# Design review: a minibinder against a sigma factor 70 region 4 protein

The target is the RNA polymerase sigma factor 70 region 4 type 2 domain-containing protein from Eubacteriales.

Target sequence: MRRKDVKTIIAYFYGIPAQRRLLDQERAELEDEYSSLRGTSYDGMPHSSTPGKPTEALALQADARNVWGKLEAVAVRVHVLETDREKIQDCMNAINGEYTRLILYRYRDKYSWVKIAVKMGITERTAKRWGERALDRLGEALEEVSMPDEILGRASRARV

Starting binder sequence: MSEVVRRLRRAYRSSRRSSSLAEAMAELVEASAEALSEVPEDSPPYREVIDLMSEYREAVLARL

Co-folded model of the target and the binder:
Amino acid sequence: MRRKDVKTIIAYFYGIPAQRRLLDQERAELEDEYSSLRGTSYDGMPHSSTPGKPTEALALQADARNVWGKLEAVAVRVHVLETDREKIQDCMNAINGEYTRLILYRYRDKYSWVKIAVKMGITERTAKRWGERALDRLGEALEEVSMPDEILGRASRARV
Amino acid sequence: MSEVVRRLRRAYRSSRRSSSLAEAMAELVEASAEALSEVPEDSPPYREVIDLMSEYREAVLARL
Repeated sequence: MRRKDVKTIIAYFYGIPAQRRLLDQERAELEDEYSSLRGTSYDGMPHSSTPGKPTEALALQADARNVWGKLEAVAVRVHVLETDREKIQDCMNAINGEYTRLILYRYRDKYSWVKIAVKMGITERTAKRWGERALDRLGEALEEVSMPDEILGRASRARV
Repeated sequence: MSEVVRRLRRAYRSSRRSSSLAEAMAELVEASAEALSEVPEDSPPYREVIDLMSEYREAVLARL
């Protein structure tokens, strides 16, 4: 996997907690909206013979369908994000721990190469060289996950 | 028949025993989302899951 694409996936990975918080908020809001519909009995009884109010039943079905569709979309995004997080985390765990630590400093904490060198007890030149090797090793691991191109596609679309 | 589709069908059968629309919806929403996350986007299995999700949603809503 190209180093540019690996960097895109790393940025996506560290952005997942923020995306999860937004999705969890959206789900909670939709569940509250759905709770306003909870006065509707779902006991398996047909409503086809209920006199006087078929238009209200159709409106209720349309409202419930709307909330259902939105909840499906949120749930899909949560499952996809969590599956991607787990795959990328497994790849991070599979490479040398010094490379994982360097990736964290460089791409989560956004430290300069000079600061990374000081924190790791190495030269700036060695830190840059390890940075390139870290991306190559992570890229090799990422190629072995299921559907790696799908992860890259989502990571690319998530870029702001 | 894929294992993903069989799991979704099982979730639908289970949801039919629910006395609450909220419970039926929550169970099917979670099963549908799990199923979609396990197949490549725009693949034949993905389209099959999308079609089943729509079918099961409408079957539950028709009981309103």

All structures and binding outcomes here are computational estimates, and none has been measured.

## Binder helix 2 and the target's Y34 and H79

The first mutant combines M25->E, E30->R and E41->A. In the starting binder, which is the initial baseline, M25 rests against target Y34, W68 and L71, and E30 hydrogen-bonds to target H79. Binder E41 pairs with target R154 and R157, close to the like-charged target E150.

The mutant is predicted to associate far less readily than the baseline, and no reliable complex emerges. Placing a carboxylate on a hydrophobic patch is a plausible cause, but the other substitutions also remove polar partners.

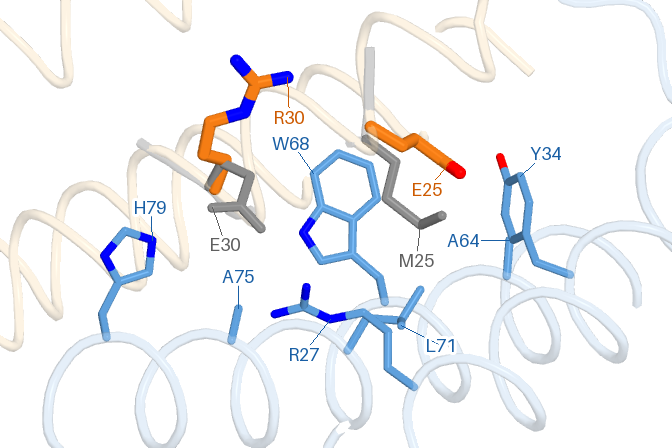
M25->E and E30->R laid onto the earlier pose near target Y34, W68, L71 and H79, with old side chains gray, new ones orange and target residues blue. Here and below, any dashes link polar atoms that lie close in one sampled model; some don't hold up in repeat predictions, and the text doesn't count them.

Next come L21->P and E38->D, at opposite ends of helix 2. Binder L21 leans on target Y34, while E38 only grazes target M147. This variant is dropped, with much worse predicted binding. Its placement is uncertain, so there are no new contacts to read. Proline may disturb the start of the helix or fail to replace leucine's packing.

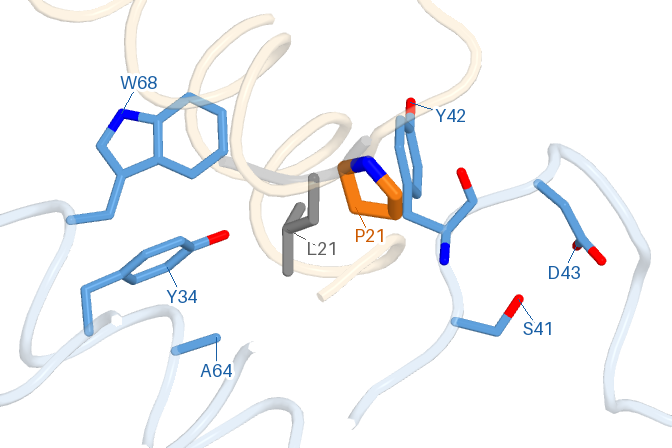
L21->P superimposed on the earlier pose, with target Y34, Y42 and W68.

Another mutant carries S14->R, S18->A and M25->P. Neither serine has a lasting target contact, whereas M25 covers target Y34, W68 and L71. Computed against the baseline, the outcome is strongly negative for binding, with no dependable bound arrangement. Proline is the likeliest culprit, since it shortens a contacting side chain and lacks the backbone NH used in helical hydrogen bonds.

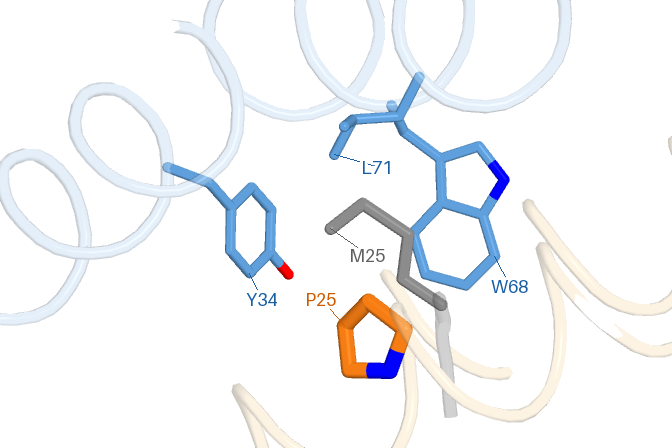
M25->P beside target Y34, W68 and L71.

E34->R and E38->L in helix 2 are tried with I50->Q in helix 3. Binder E34 and E38 just brush target H79 and M147, respectively, and I50 makes no steady contact. Judged against the baseline, the set confers improved predicted binding, and all three substitutions are carried forward.

Binder R34 now lies against target H79, while L38 and Q50 have no persistent partner. Elsewhere, binder E41 loses its salt bridge to target R157, and binder R57 comes near the like-charged target R65. Arginine's longer reach may explain the gain, as may the removal of negative charge, but no substitution is isolated.

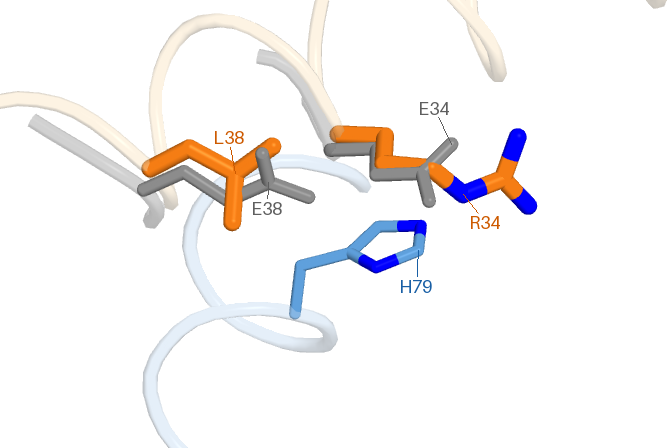
E34->R and E38->L with target H79.

M25->R and S32->G are made on this new baseline. Binder M25 sits on target Y34, W68 and L71, and S32 has no regular partner on the target. The mutant is predicted to associate more readily and becomes the baseline.

R25 keeps methionine's contacts, although binder A22 leaves target Y34 and binder V29 leaves target L71. Arginine can lay its hydrocarbon stem across aromatic rings while keeping its charge exposed, which may suit a patch bordered by the acidic target E31. The share due to glycine is unknown.

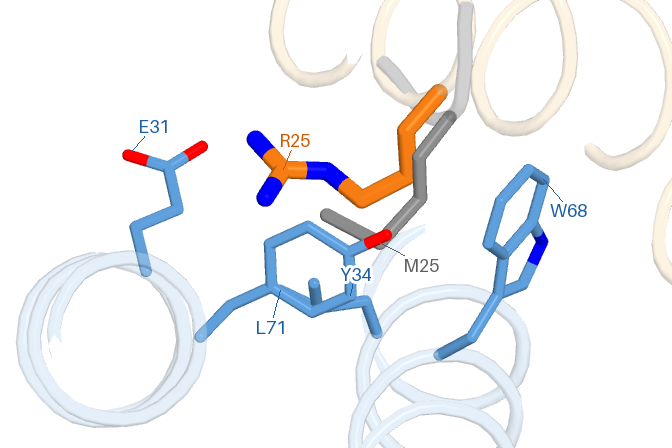
M25->R among target E31, Y34, W68 and L71.

R25->L and R34->E replace the arginine on target Y34, W68 and L71 and the one on target H79. The variant is set aside, as it is expected to bind far worse. It finds no convincing position on the target. The loss of positive charge may matter, and leucine's hydrophobicity is evidently not enough to sustain this combination.

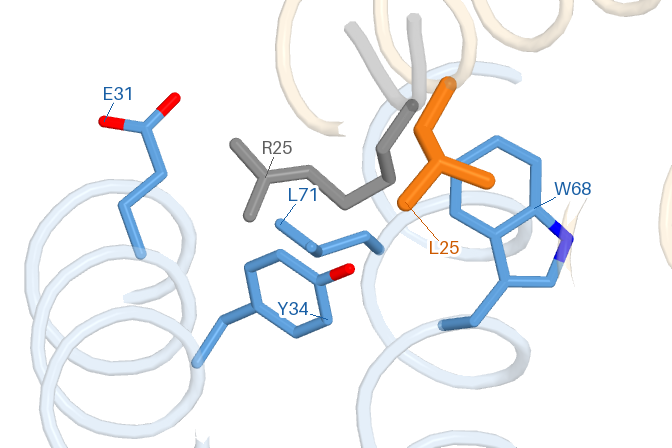
R25->L with target E31, Y34, W68 and L71.

## The target helix from Q61 to V76

V29->F and A33->V enlarge two residues in the middle of helix 2. Binder V29 touches target W68 and E72, and A33 fits against target A75 and V76. The computed outcome is sharply negative for binding relative to the baseline. No trustworthy complex is available, but the helices probably approach too closely here to accept one or both larger side chains.

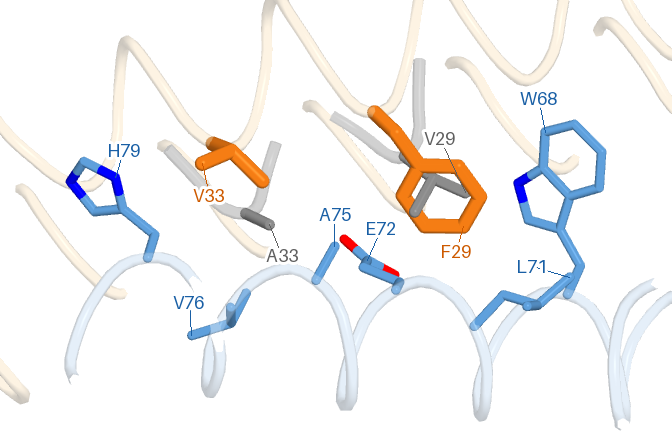
V29->F and A33->V facing target W68, E72, A75 and V76.

R34->E is then paired with L61->Y in helix 3. Binder R34 contacts target H79, while L61 nestles among target A64, R65 and W68 and makes a backbone hydrogen bond to target Q61. Against the baseline, the pair confers greatly diminished predicted binding and leaves the binding mode unresolved. Tyrosine may be too bulky for the leucine site, though losing R34 could also contribute.

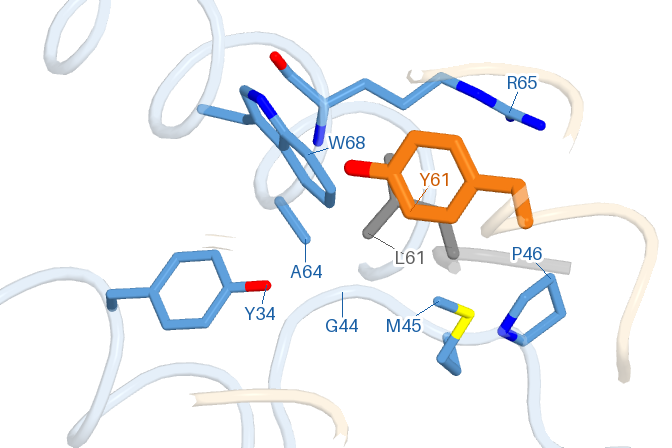
L61->Y near target Y34, A64, R65 and W68.

E58->D is tested alone. Binder E58, in helix 3, both lies along target R65 and forms a salt bridge with it. The mutant is predicted to associate less readily than the baseline and is not kept.

D58 retains the salt bridge but loses the packing. Binder R57 now touches target R65, and binder L21 parts from target Y34. The charge is unchanged, which suggests that glutamate's extra methylene supplies useful reach and surface.

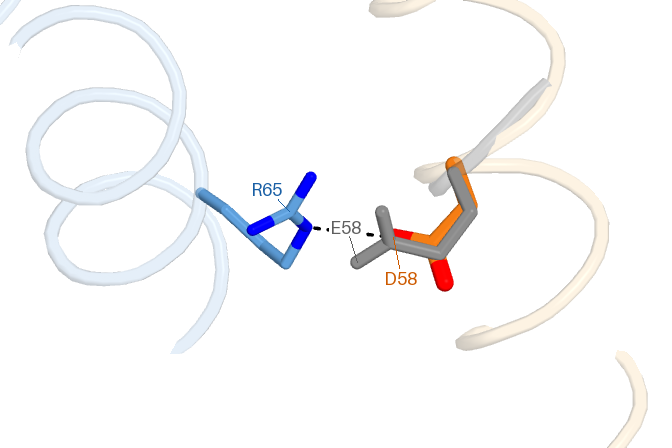
E58->D opposite target R65.

R57->I changes the neighboring binder residue, which lies across target W68 and forms a salt bridge with target E72, close to the positive target R65. This one is rejected, with far poorer modelled binding and no credible docked structure. Isoleucine would relieve any repulsion from R65, but it is short, branched and uncharged. The ion pair and long side chain appear to be worth much more than that relief.

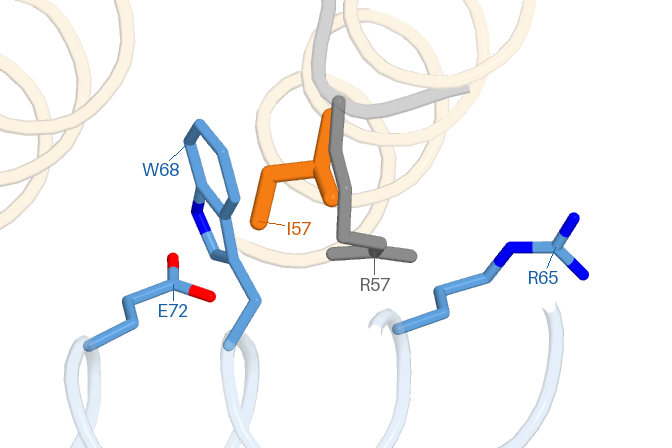
R57->I with target R65, W68 and E72.

E58->Q puts a neutral amide of similar size in place of the glutamate that packs and pairs with target R65. Computed against the baseline, the result is heavily negative for binding.

Q58 holds no stable target contact, and binder L21 again loses target Y34. Since aspartate has a smaller predicted cost, charge seems to be the first requirement at binder position 58 and length the second.

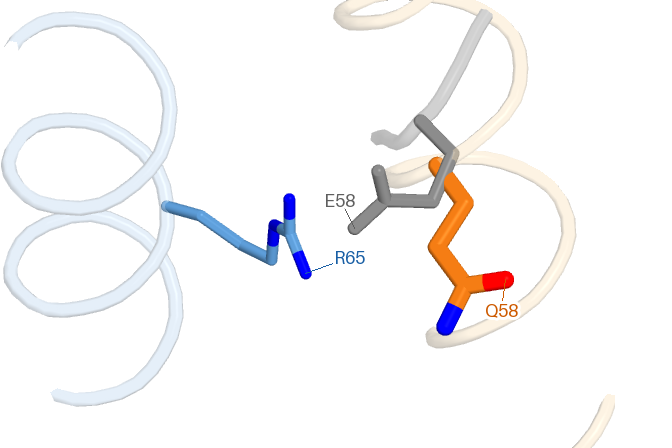
E58->Q opposite target R65.

## Charged residues around the target's aromatic patch

A26->R lengthens a helix 2 residue that has no consistent contact with the target. Judged against the baseline, it confers better predicted binding, and the mutant becomes the new baseline.

R26 forms a salt bridge with target E31, which binder R25 also engages in this design. Binder L21 loses its packing against target Y34, as does binder E30 against target H79, and binder E41 sits near the like-charged target E150. The added ion pair probably outweighs these shifts.

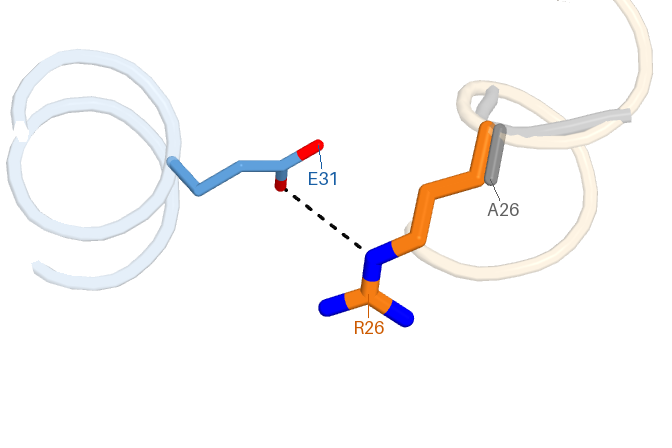
A26->R with target E31.

E30->G, R57->F and R63->W come together. Binder E30 pairs with target R27 and hydrogen-bonds to target H79, R57 engages target W68 and E72, and R63 has no steady partner. The mutant is predicted to associate much less readily than the baseline, without a well-defined complex. Phenylalanine could in principle pack against tryptophan, but neither it nor glycine can replace a salt bridge, and glycine may also loosen helix 2.

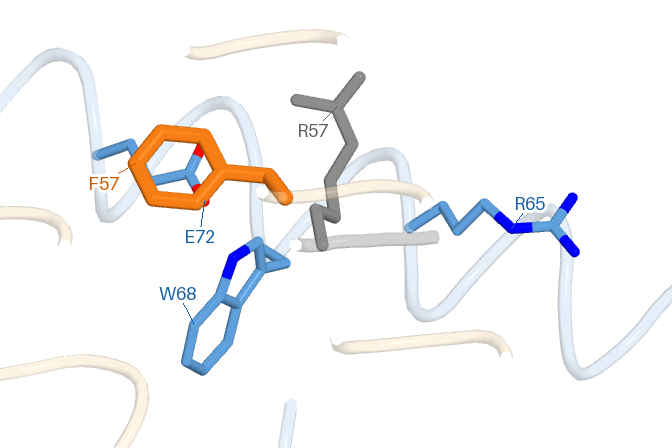
R57->F near target R65, W68 and E72.

The next set is E30->D, L36->F and R57->E. Binder E30 reaches target R27 and H79, L36 rests on target V76, and R57 spans target W68 and E72. The variant is discarded because its computed binding is far worse, and its pose is unreliable. Reversing the charge opposite target E72 is a likely cause, consistent with the other replacements of binder R57, although the shorter acid and larger ring may add to the cost.

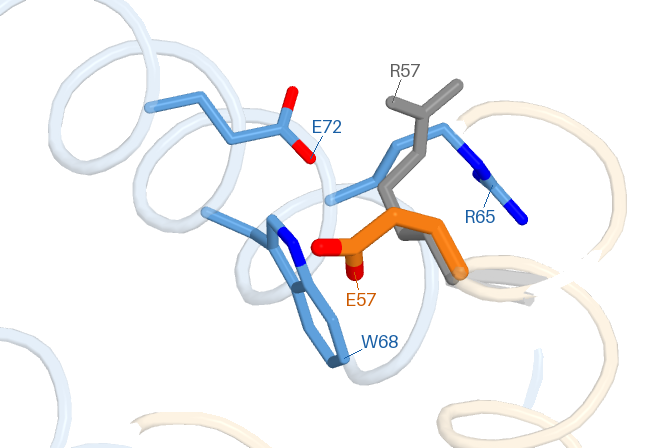
R57->E placed on the earlier pose beside target R65, W68 and E72.

## Packing along the target's W68 and A75

L61->I swaps in an isomer of the leucine that touches target A64, R65 and W68 and hydrogen-bonds through the backbone to target Q61. The computed outcome is essentially flat for binding, so the baseline keeps leucine.

Binder I61 contacts target Q61, R65 and W68, without the hydrogen bond or the A64 contact. Binder E41 and R57 also move clear of like charges on the target. Small losses and gains may cancel, and the site seems to tolerate a different aliphatic shape of the same size.

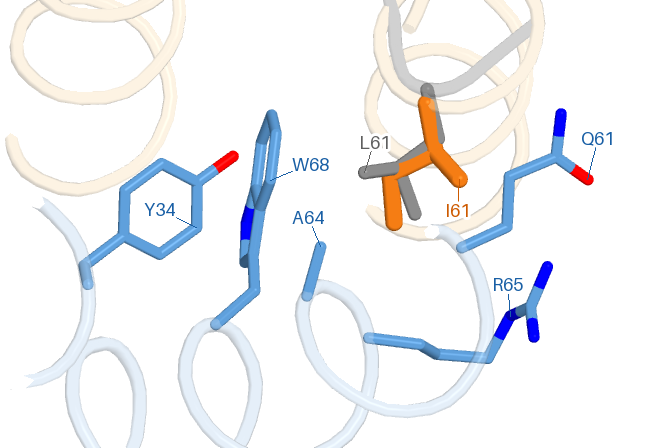
L61->I among target Q61, A64, R65 and W68.

R25->P is combined with R34->E. Binder R25 pairs with target E31 and covers target Y34, W68 and L71, while R34 lies on target H79. Compared with the baseline, these substitutions confer much weaker predicted binding.

P25 still touches target Y34 and W68 but loses E31 and L71, and binder E34 stays against target H79. New contacts from binder L21 to target R38 and from binder A33 to target H79 do not compensate. Lost reach, lost charge and helix strain are all plausible causes.

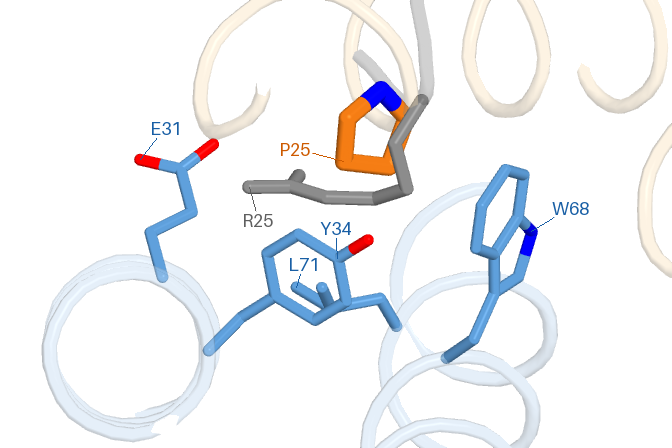
R25->P beside target E31, Y34, W68 and L71.

V29->L and L36->P alter the helix 2 valine on target W68 and E72 and the leucine on target V76. The mutant is expected to associate far less readily than the baseline and cannot be placed with confidence. Proline probably distorts the helix, and leucine may crowd position 29, as phenylalanine may, but the effects cannot be separated.

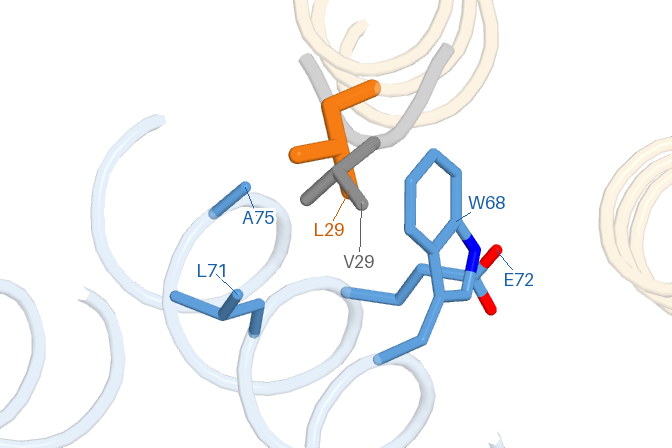
V29->L facing target W68, L71, E72 and A75.

V29->W, A33->N and L61->Y add bulk on both contacting helices. Binder V29 meets target W68 and E72, A33 meets target A75 and V76, and L61 sits among target A64, R65 and W68. The variant is dropped for far weaker predicted binding. No clear bound geometry results, and crowding along the target helix is a reasonable inference.

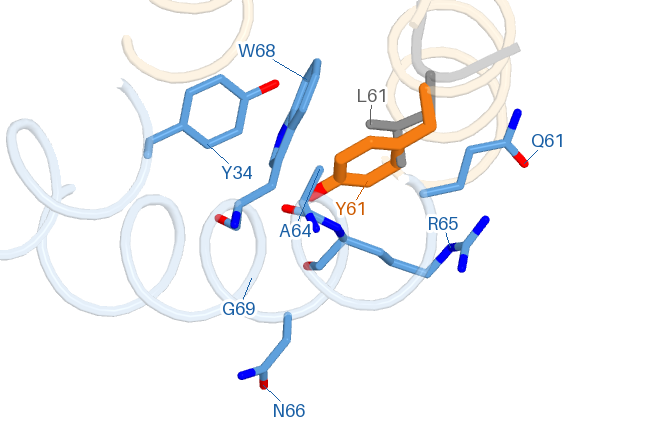
L61->Y overlaid on the earlier pose near target Q61, A64, R65 and W68.

A33->Y is paired with E58->D, replacing the alanine against target A75 and V76 and the glutamate on target R65. Computed against the baseline, the outcome is strongly negative for binding, with no settled pose. E58->D alone costs less on an earlier baseline and preserves a complex, so tyrosine in alanine's narrow space probably adds to the damage.

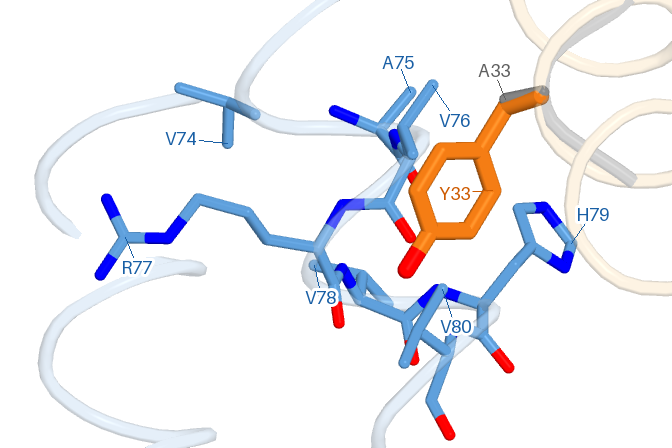
A33->Y laid onto the earlier pose with target A75, V76 and H79.

## The whole interface

The best design carries M25->R, A26->R, S32->G, E34->R, E38->L and I50->Q. It is predicted to bind far better than the starting binder, and its interface is modelled with confidence.

Final binder sequence: MSEVVRRLRRAYRSSRRSSSLAEARRELVEAGARALSLVPEDSPPYREVQDLMSEYREAVLARL

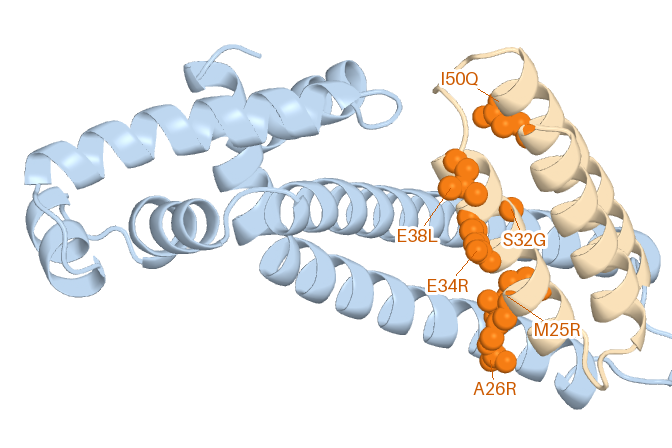
The final complex, with the target pale blue, the binder pale orange and side chains that differ from the start as orange spheres.

The predictions favor a binder that surrounds target W68 from two helices, using R25, L28 and V29 on helix 2 and R57, V60 and L61 on helix 3. Binder position 61 accepts leucine or isoleucine. Compact residues appear preferable at binder positions 29 and 33, although every enlargement there comes with other substitutions. Binder L36 extends the hydrophobic contact to target V76.

Around that core, the predictions favor long side chains of complementary charge. Single substitutions support binder R26 opposite target E31, R57 opposite target E72 and E58 opposite target R65. Binder R25 near target E31, R34 on target H79 and E30 between target R27 and H79 are also worth retaining, though their evidence comes only from combined changes. Binder G32, L38 and Q50 have no steady target contact and may simply be passengers.

The changes to avoid, on these predictions, are replacing binder R57 and shortening or neutralizing binder E58. With less certainty about individual causes, they also disfavor proline in helix 2, an acid at position 25, added bulk at 29 or 33, and tyrosine at 61.